Biochemist: The target is the ribosomal silencing factor RsfS from Alphaproteobacteria: MSYEIPNQHKDPAVQAIVNSLEDNKAENVTVIPLKGKAEFAEFMVVASGRSNKHVDSVSEKVYRDLKSQKHFVHKPEGKPLCDWTVIDAGHVLVHIFRNEVREVYDLEKLWSEDFTNINTAS

The starting design is a 67-residue minibinder: SKEEEKIFEELEEKIQKLAKKARRKGRMKILGKLAFLFVLLQKMRESGNPAFEQLKRKIEKAEKKLQ

In silico complex, binder last:
């Protein structure tokens, strides 16, 4: 692949997160730039795990990798169920879903369906 | 339309304020949900889909969870 992905791979925290997710076999890793309008974050990173245990282990590795690389990061939230975890890395927010849960929150699919089925499934 | 754009801006500002509050309170799942609502709002604006009432209700639910 010989194309450039601007911004998300040039950001050191985003690169560290993506590398950790890929090293730990997370699936469908997507980086969503928030276009400078969001004050709470500059990037959102979304990935999937094959099971609750996989989501748990990937979430812990991302957290530990970011800490070891001296990036700002909070402990993952969403345990012990781990059907969806969130990691606040400051200007980057990381979401890791179990595959079946991600289908509910898939932004592209949600645009083809009614919004009433999204993100209130807390 | 001009009224739709005003609604988008008001909802954006509300999401931003609530996201800062969720982070201050350490409520990361609520922060994550608000980030998703922000992305949905941007896509609604780009596509012209005016499903504001459903989005507004979800924002209000998140706001109540932060109180």
């Amino acid at each position: 692949m010989s194309y450039e992905i601007p911004n998300q791979h040039k950001d050191p925290a985003v690169q560290a997160i993506v590398n950790s997710l890929e090293d730990n076999k997370a699936e469908n890793v997507t980086v969503i730039p928030l276009k400078g309008k969001a004050e709470f974050a500059e990037f959102m990173v979304v990935a999937s795990g094959r099971s609750n245990k996989h989501v748990d282990s990937v979430s812990e590795k991302v957290y530990r990798d970011l800490k070891s690389q001296k990036h700002f990061v909070h402990k993952p939230e969403g345990k012990p169920l781990c059907d969806w975890t969130v990691i606040d890395a400051g200007h980057v927010l990381v979401h890791i879903f179990r595959n079946e849960v991600r289908e509910v929150y898939d932004l592209e699919k949600l645009w083809s369906e009614d919004f009433t089925n999204i993100n209130t499934a807390s | 339309s001009k009224e739709e754009e005003k609604i988008f801006e008001e909802l954006e500002e509300k999401i931003q304020k609530l996201a800062k509050k969720a982070r201050r309170k350490g409520r990361m799942k609520i922060l994550g949900k608000l980030a998703f609502l922000f992305v949905l709002l941007q896509k609604m604006r780009e596509s012209g889909n005016p499903a504001f009432e459903q989005l507004k209700r979800k924002i209000e639910k998140a706001e109540k969870k932060l109180q």

How does it sit?

Structural biologist: Its first helix lies along the target loop from Lys37 to Phe40. Its second crosses the target's sheet, setting binder Phe36 against target His95 and Phe97, and reaches target Trp111 and Phe115. All structures and binding changes here are computed, not measured in a lab.

Biochemist: Should the binder mutation Lys61 to Leu go into affinity maturation?

Structural biologist: It's optional; predicted binding is unaffected. Neither side chain makes a lasting target contact from the third helix, so the starting design remains the current lead.

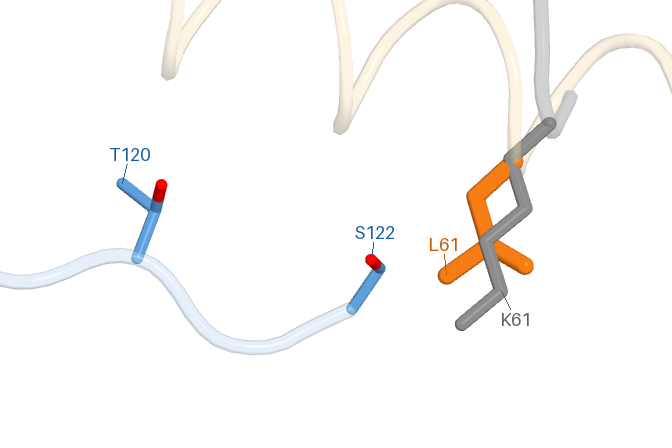
Lys61 to Leu near target Thr120 and Ser122, with the old side chain gray, the new one orange and target residues blue. In every panel, a dashed line is a polar contact in that particular model; some don't hold up in repeat predictions, and the text doesn't count them.

Biochemist: With Met28 to Gln and Leu40 to Val, is binding tighter or looser?

Structural biologist: Tighter, by prediction, making this the current lead. Gln28 keeps the backbone hydrogen bond to target Glu77, and its amide adds bonds to the backbone of target Lys75 and Asp88. Val40 gives up leucine's contact with target Phe115. The new bonds are a plausible cause, but this step can't separate the mutations.

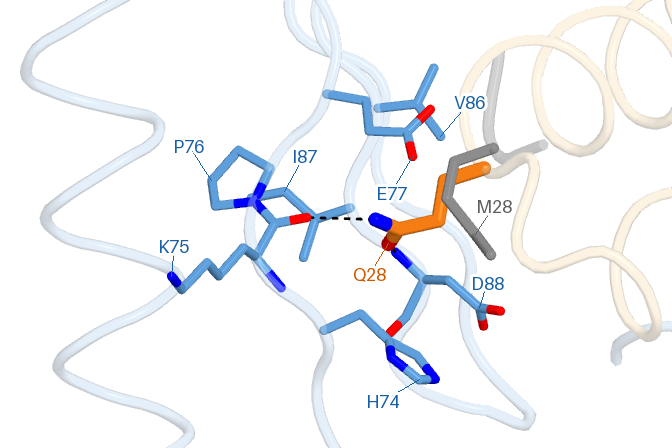
Met28 to Gln, with target Lys75, Glu77, Val86 and Asp88.

Biochemist: After Glu12 to Asp and Lys33 to Arg, does the binder attach better?

Structural biologist: No, about as before in the model, so neither is kept. Asp12 loses a glancing contact with target Lys37. Arg33 still rests on target Trp84 and adds a hydrogen bond to target Tyr105, without net benefit.

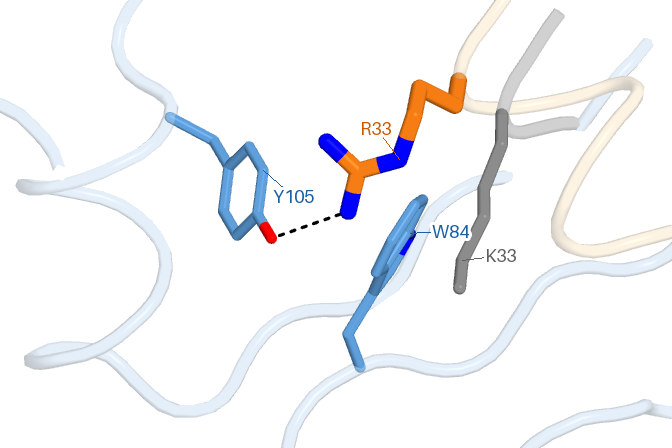
Lys33 to Arg, with target Trp84 and Tyr105.

Biochemist: Does the variant with Arg23 to Ile and Lys58 to Glu retain less affinity?

Structural biologist: Yes, less is predicted, and both are dropped. Arg23 forms a salt bridge with target Asp88 and hydrogen bonds to the backbone of target Phe40 and Gly90. Isoleucine merely leans on that phenylalanine. Binder position 58 has no stable contact either way, so I suspect the lost arginine.

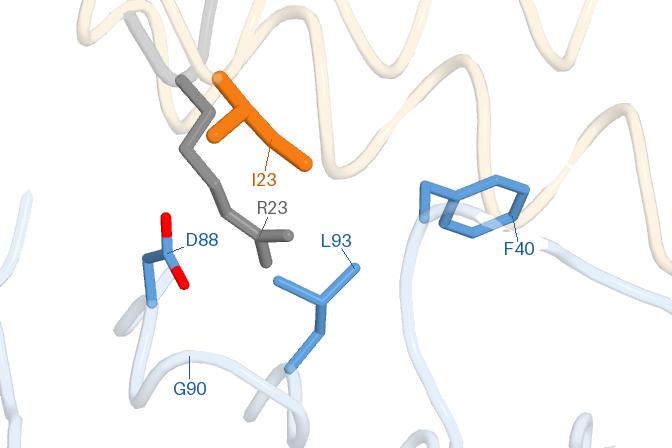
Arg23 to Ile, with target Phe40, Asp88 and Gly90.

Biochemist: Should Gln16 to Asn be carried forward?

Structural biologist: Yes; it is predicted to boost binding and joins the current lead. The shorter amide keeps the hydrogen bonds to the backbone of target Lys37 and Glu39. Binder Glu12 now also bonds to that backbone, and binder Ile15 meets target Phe40, suggesting the helix settles more snugly against the loop.

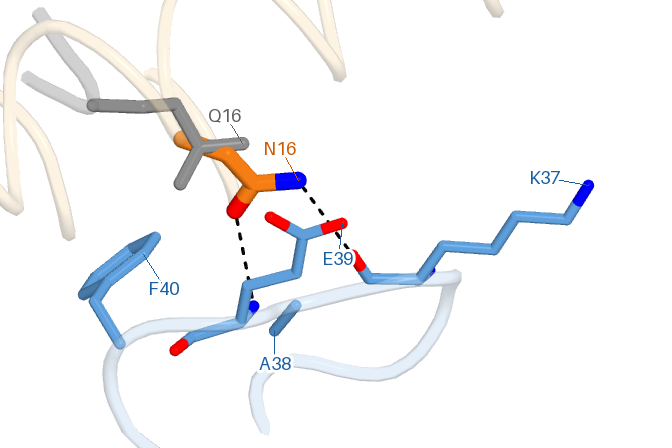
Gln16 to Asn, with target Lys37, Ala38, Glu39 and Phe40.

Biochemist: Does Lys33 to Ala bind more tightly or more loosely than the current lead?

Structural biologist: Neither; modelled binding is similar, and lysine stays. Alanine only grazes target Trp84, so lysine's packing against that ring appears dispensable.

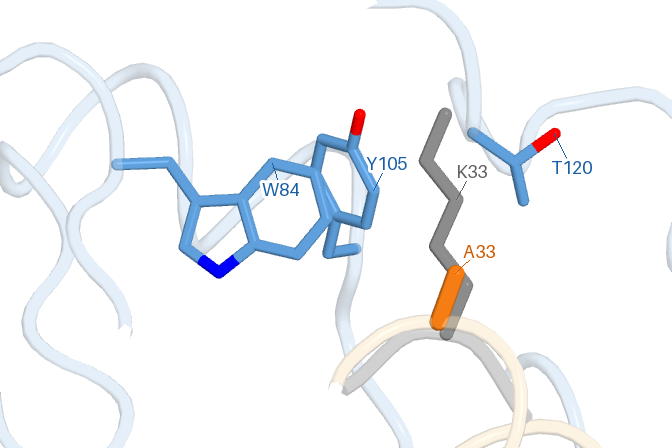
Lys33 to Ala, with target Trp84 and Tyr105.

Biochemist: Does Val40 to Arg improve attachment?

Structural biologist: No, it is computed to be about the same. Valine, which stays, touches target Trp111 in the current lead, while arginine lies against target Leu107. Its long hydrocarbon stem may supply comparable packing.

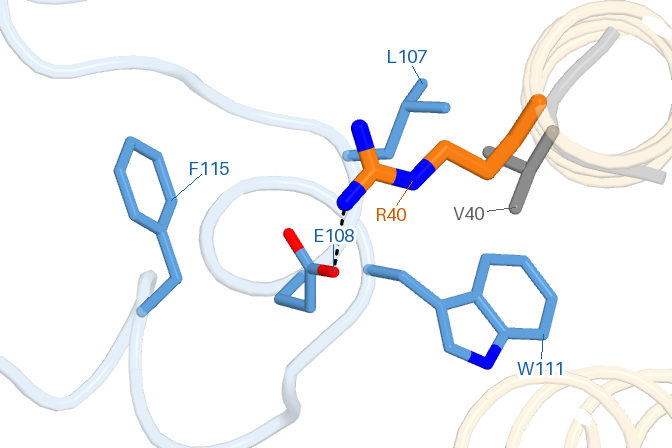
Val40 to Arg, with target Leu107, Trp111 and Phe115.

Biochemist: Does Asn49 to Met cost affinity?

Structural biologist: No, predicted affinity holds level, and it isn't adopted. This binder loop residue only brushes target Phe115, and methionine finds no lasting contact despite being more hydrophobic.

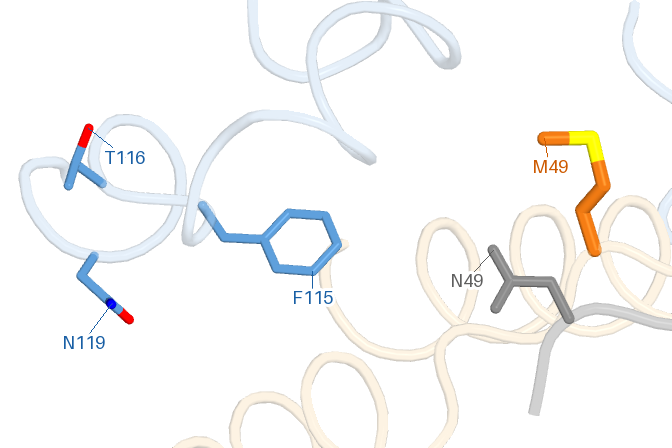
Asn49 to Met, with target Phe115, Thr116 and Asn119.

Biochemist: Should Gln28 to Ile with Phe38 to Thr go forward?

Structural biologist: No; the pair is predicted to undermine binding. Isoleucine can't make glutamine's side-chain bonds to the backbone of target Lys75 and Asp88. Threonine loses the aromatic ring's packing on target Leu34 and Phe40, and the binder shifts. Either mutation could be responsible.

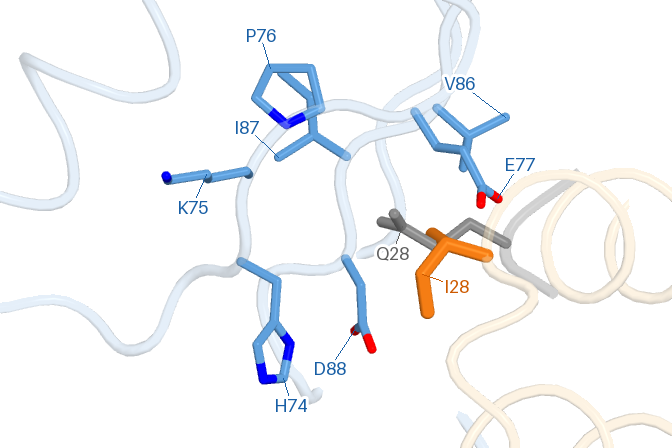
Gln28 to Ile, with target Lys75, Glu77, Val86 and Asp88.

Biochemist: Is binding tighter or looser with Lys29 to His?

Structural biologist: Neither, in the prediction, so lysine remains. Histidine preserves the hydrogen bonds to target Glu77 and Trp84 and the packing on target Val86. The Glu77 bond uses the binder's backbone, which may help explain the tolerance.

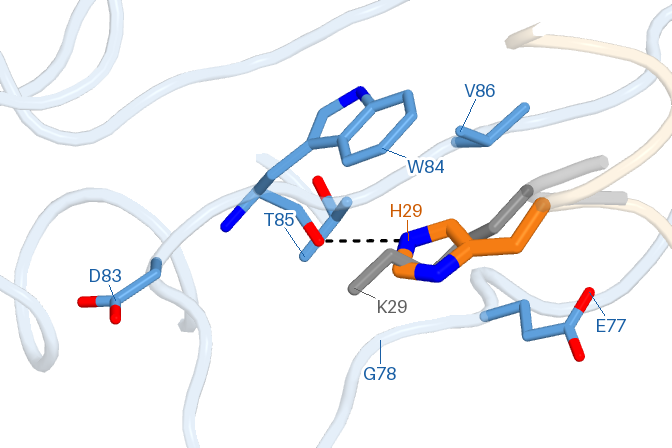
Lys29 to His, with target Glu77, Trp84 and Val86.

Biochemist: After Met44 to Phe, does the binder hold on better?

Structural biologist: No, the model has it about as before, and methionine stays. The new ring doesn't maintain methionine's contact with target Phe115, which suggests that contact contributes little.

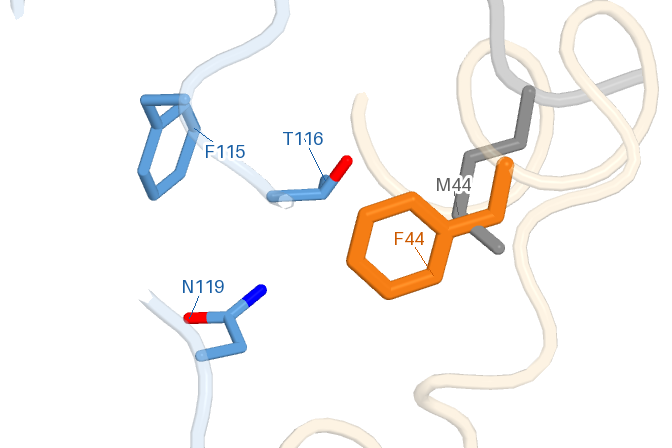
Met44 to Phe, with target Phe115, Thr116 and Asn119.

Biochemist: Do Lys33 to Glu and Glu46 to Val leave less affinity?

Structural biologist: Yes, computed affinity falls, so both are rejected. Glu33 still touches target Trp84, but Val46 loses the salt bridge to target Lys35. Since binder position 33 tolerates alanine, the lost bridge is a likely cause, although the new negative charge could also matter.

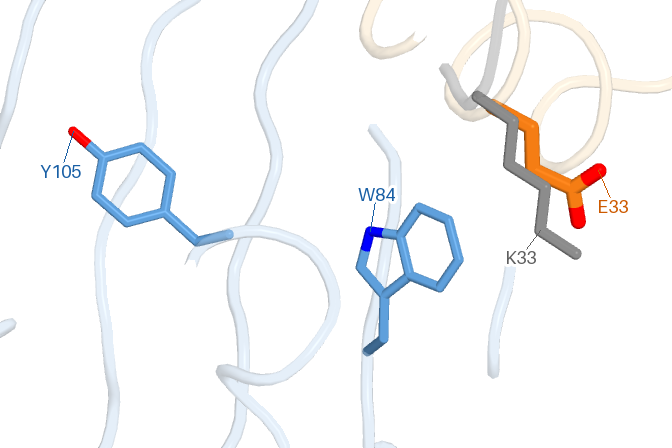
Lys33 to Glu, with target Trp84 and Tyr105.

Biochemist: Should Ala19 to Leu go into maturation?

Structural biologist: No; it is predicted to undermine binding severely. Both side chains touch target Phe40, but with leucine the binder shifts, and its Glu12 and Asn16 lose their bonds to the backbone of target Lys37. The extra bulk probably wedges the helix off the loop.

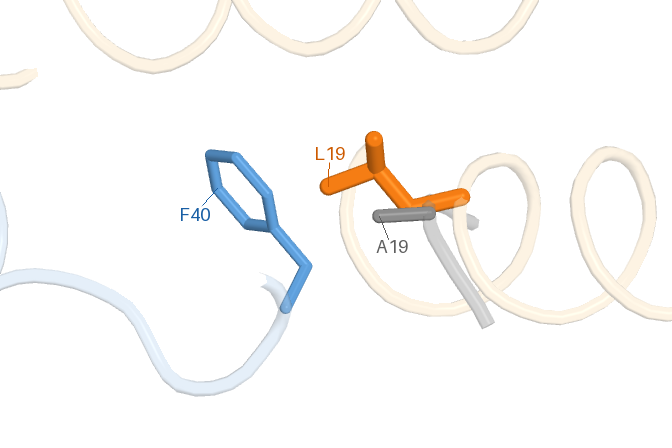
Ala19 to Leu, with target Phe40.

Biochemist: With Arg23 to Gln and Gly26 to Val, is the grip tighter or looser?

Structural biologist: Far looser, by prediction, and neither is kept. No reliable binding arrangement emerges, so new contacts can't be read. Glutamine lacks the charge to pair with target Asp88, and valine might strain the binder loop where glycine skims target Glu77.

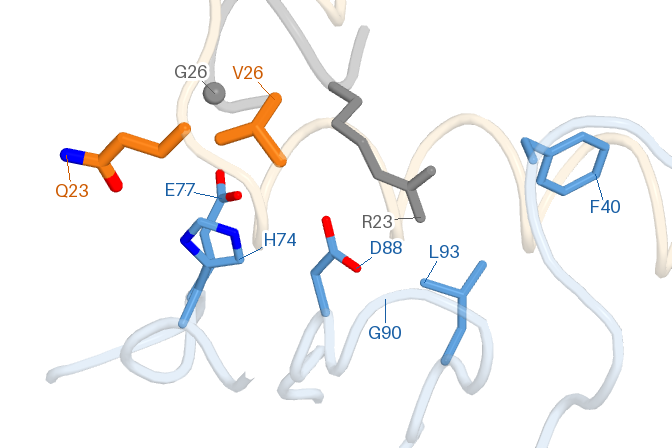
Arg23 to Gln and Gly26 to Val, laid onto the earlier design's pose, with target Phe40, Glu77, Asp88 and Gly90.

Biochemist: After Arg23 to Val and Ala35 to Ser, does it attach better?

Structural biologist: No, far less well in the model, so the current lead stands. Ser35 keeps alanine's contact with target Phe40 and adds a hydrogen bond to target His95. Val23, however, scarcely reaches target Asp88, and the binder shifts. Losing arginine's polar network probably matters, though serine may share the blame.

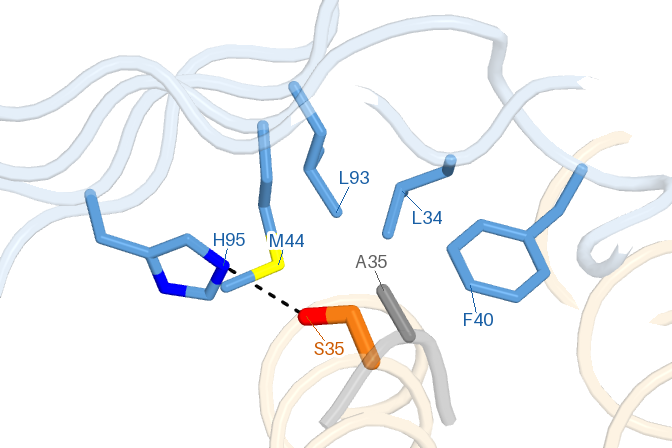
Ala35 to Ser, with target Phe40, Leu93 and His95.

Biochemist: Does the variant with Ala19 to Phe and Gln42 to Met retain less affinity?

Structural biologist: Yes, far less is predicted, and both are discarded. The model can't place the binder with confidence. Crowding against target Phe40 would fit the leucine result, but replacing Gln42, which rests on target Lys35, could contribute.

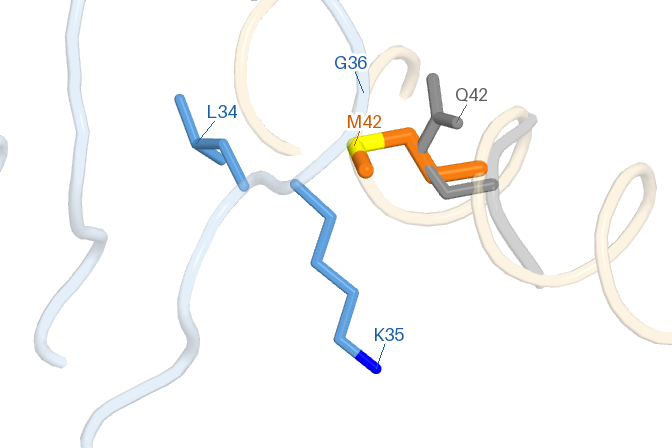
Gln42 to Met, laid onto the earlier design's pose, with target Leu34, Lys35 and Gly36.

Biochemist: Which design is best overall?

Structural biologist: The one carrying Gln16 to Asn, Met28 to Gln and Leu40 to Val. It is predicted to bind far better than the start, with a confidently modelled interface: SKEEEKIFEELEEKINKLAKKARRKGRQKILGKLAFLFVVLQKMRESGNPAFEQLKRKIEKAEKKLQ

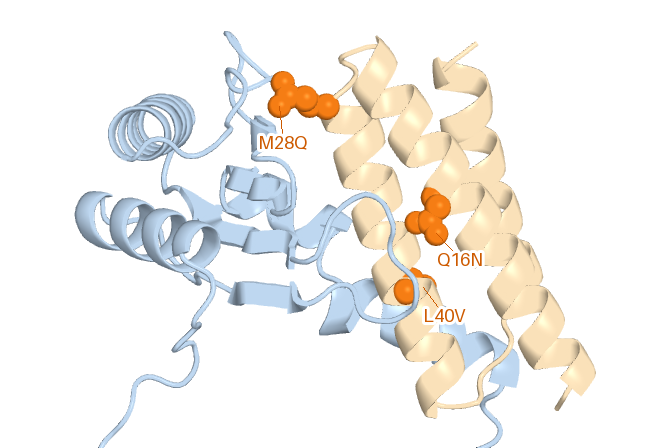
The final complex, with the target pale blue, the binder pale orange and side chains that differ from the start as orange spheres.

Biochemist: What does this target want from a binder?

Structural biologist: The predictions favor polar side chains that reach the target's exposed backbone: binder Asn16 at target Lys37 and Glu39, and probably binder Gln28 at target Lys75 and Asp88. They also favor Arg23 opposite target Asp88, and perhaps Glu46 opposite target Lys35, though those were only replaced in paired mutations.

Around target Phe40, the best design has small Ala19 and Ala35 alongside hydrophobic Ile15 and Phe38. Binder Phe36 covers the sheet, but its importance is untested. Binder positions 29, 33, 40, 44, 49 and 61 each accept a substitution with little predicted effect. The changes to avoid are bulk at binder position 19 and, most likely, trading the polar anchors for hydrophobic side chains.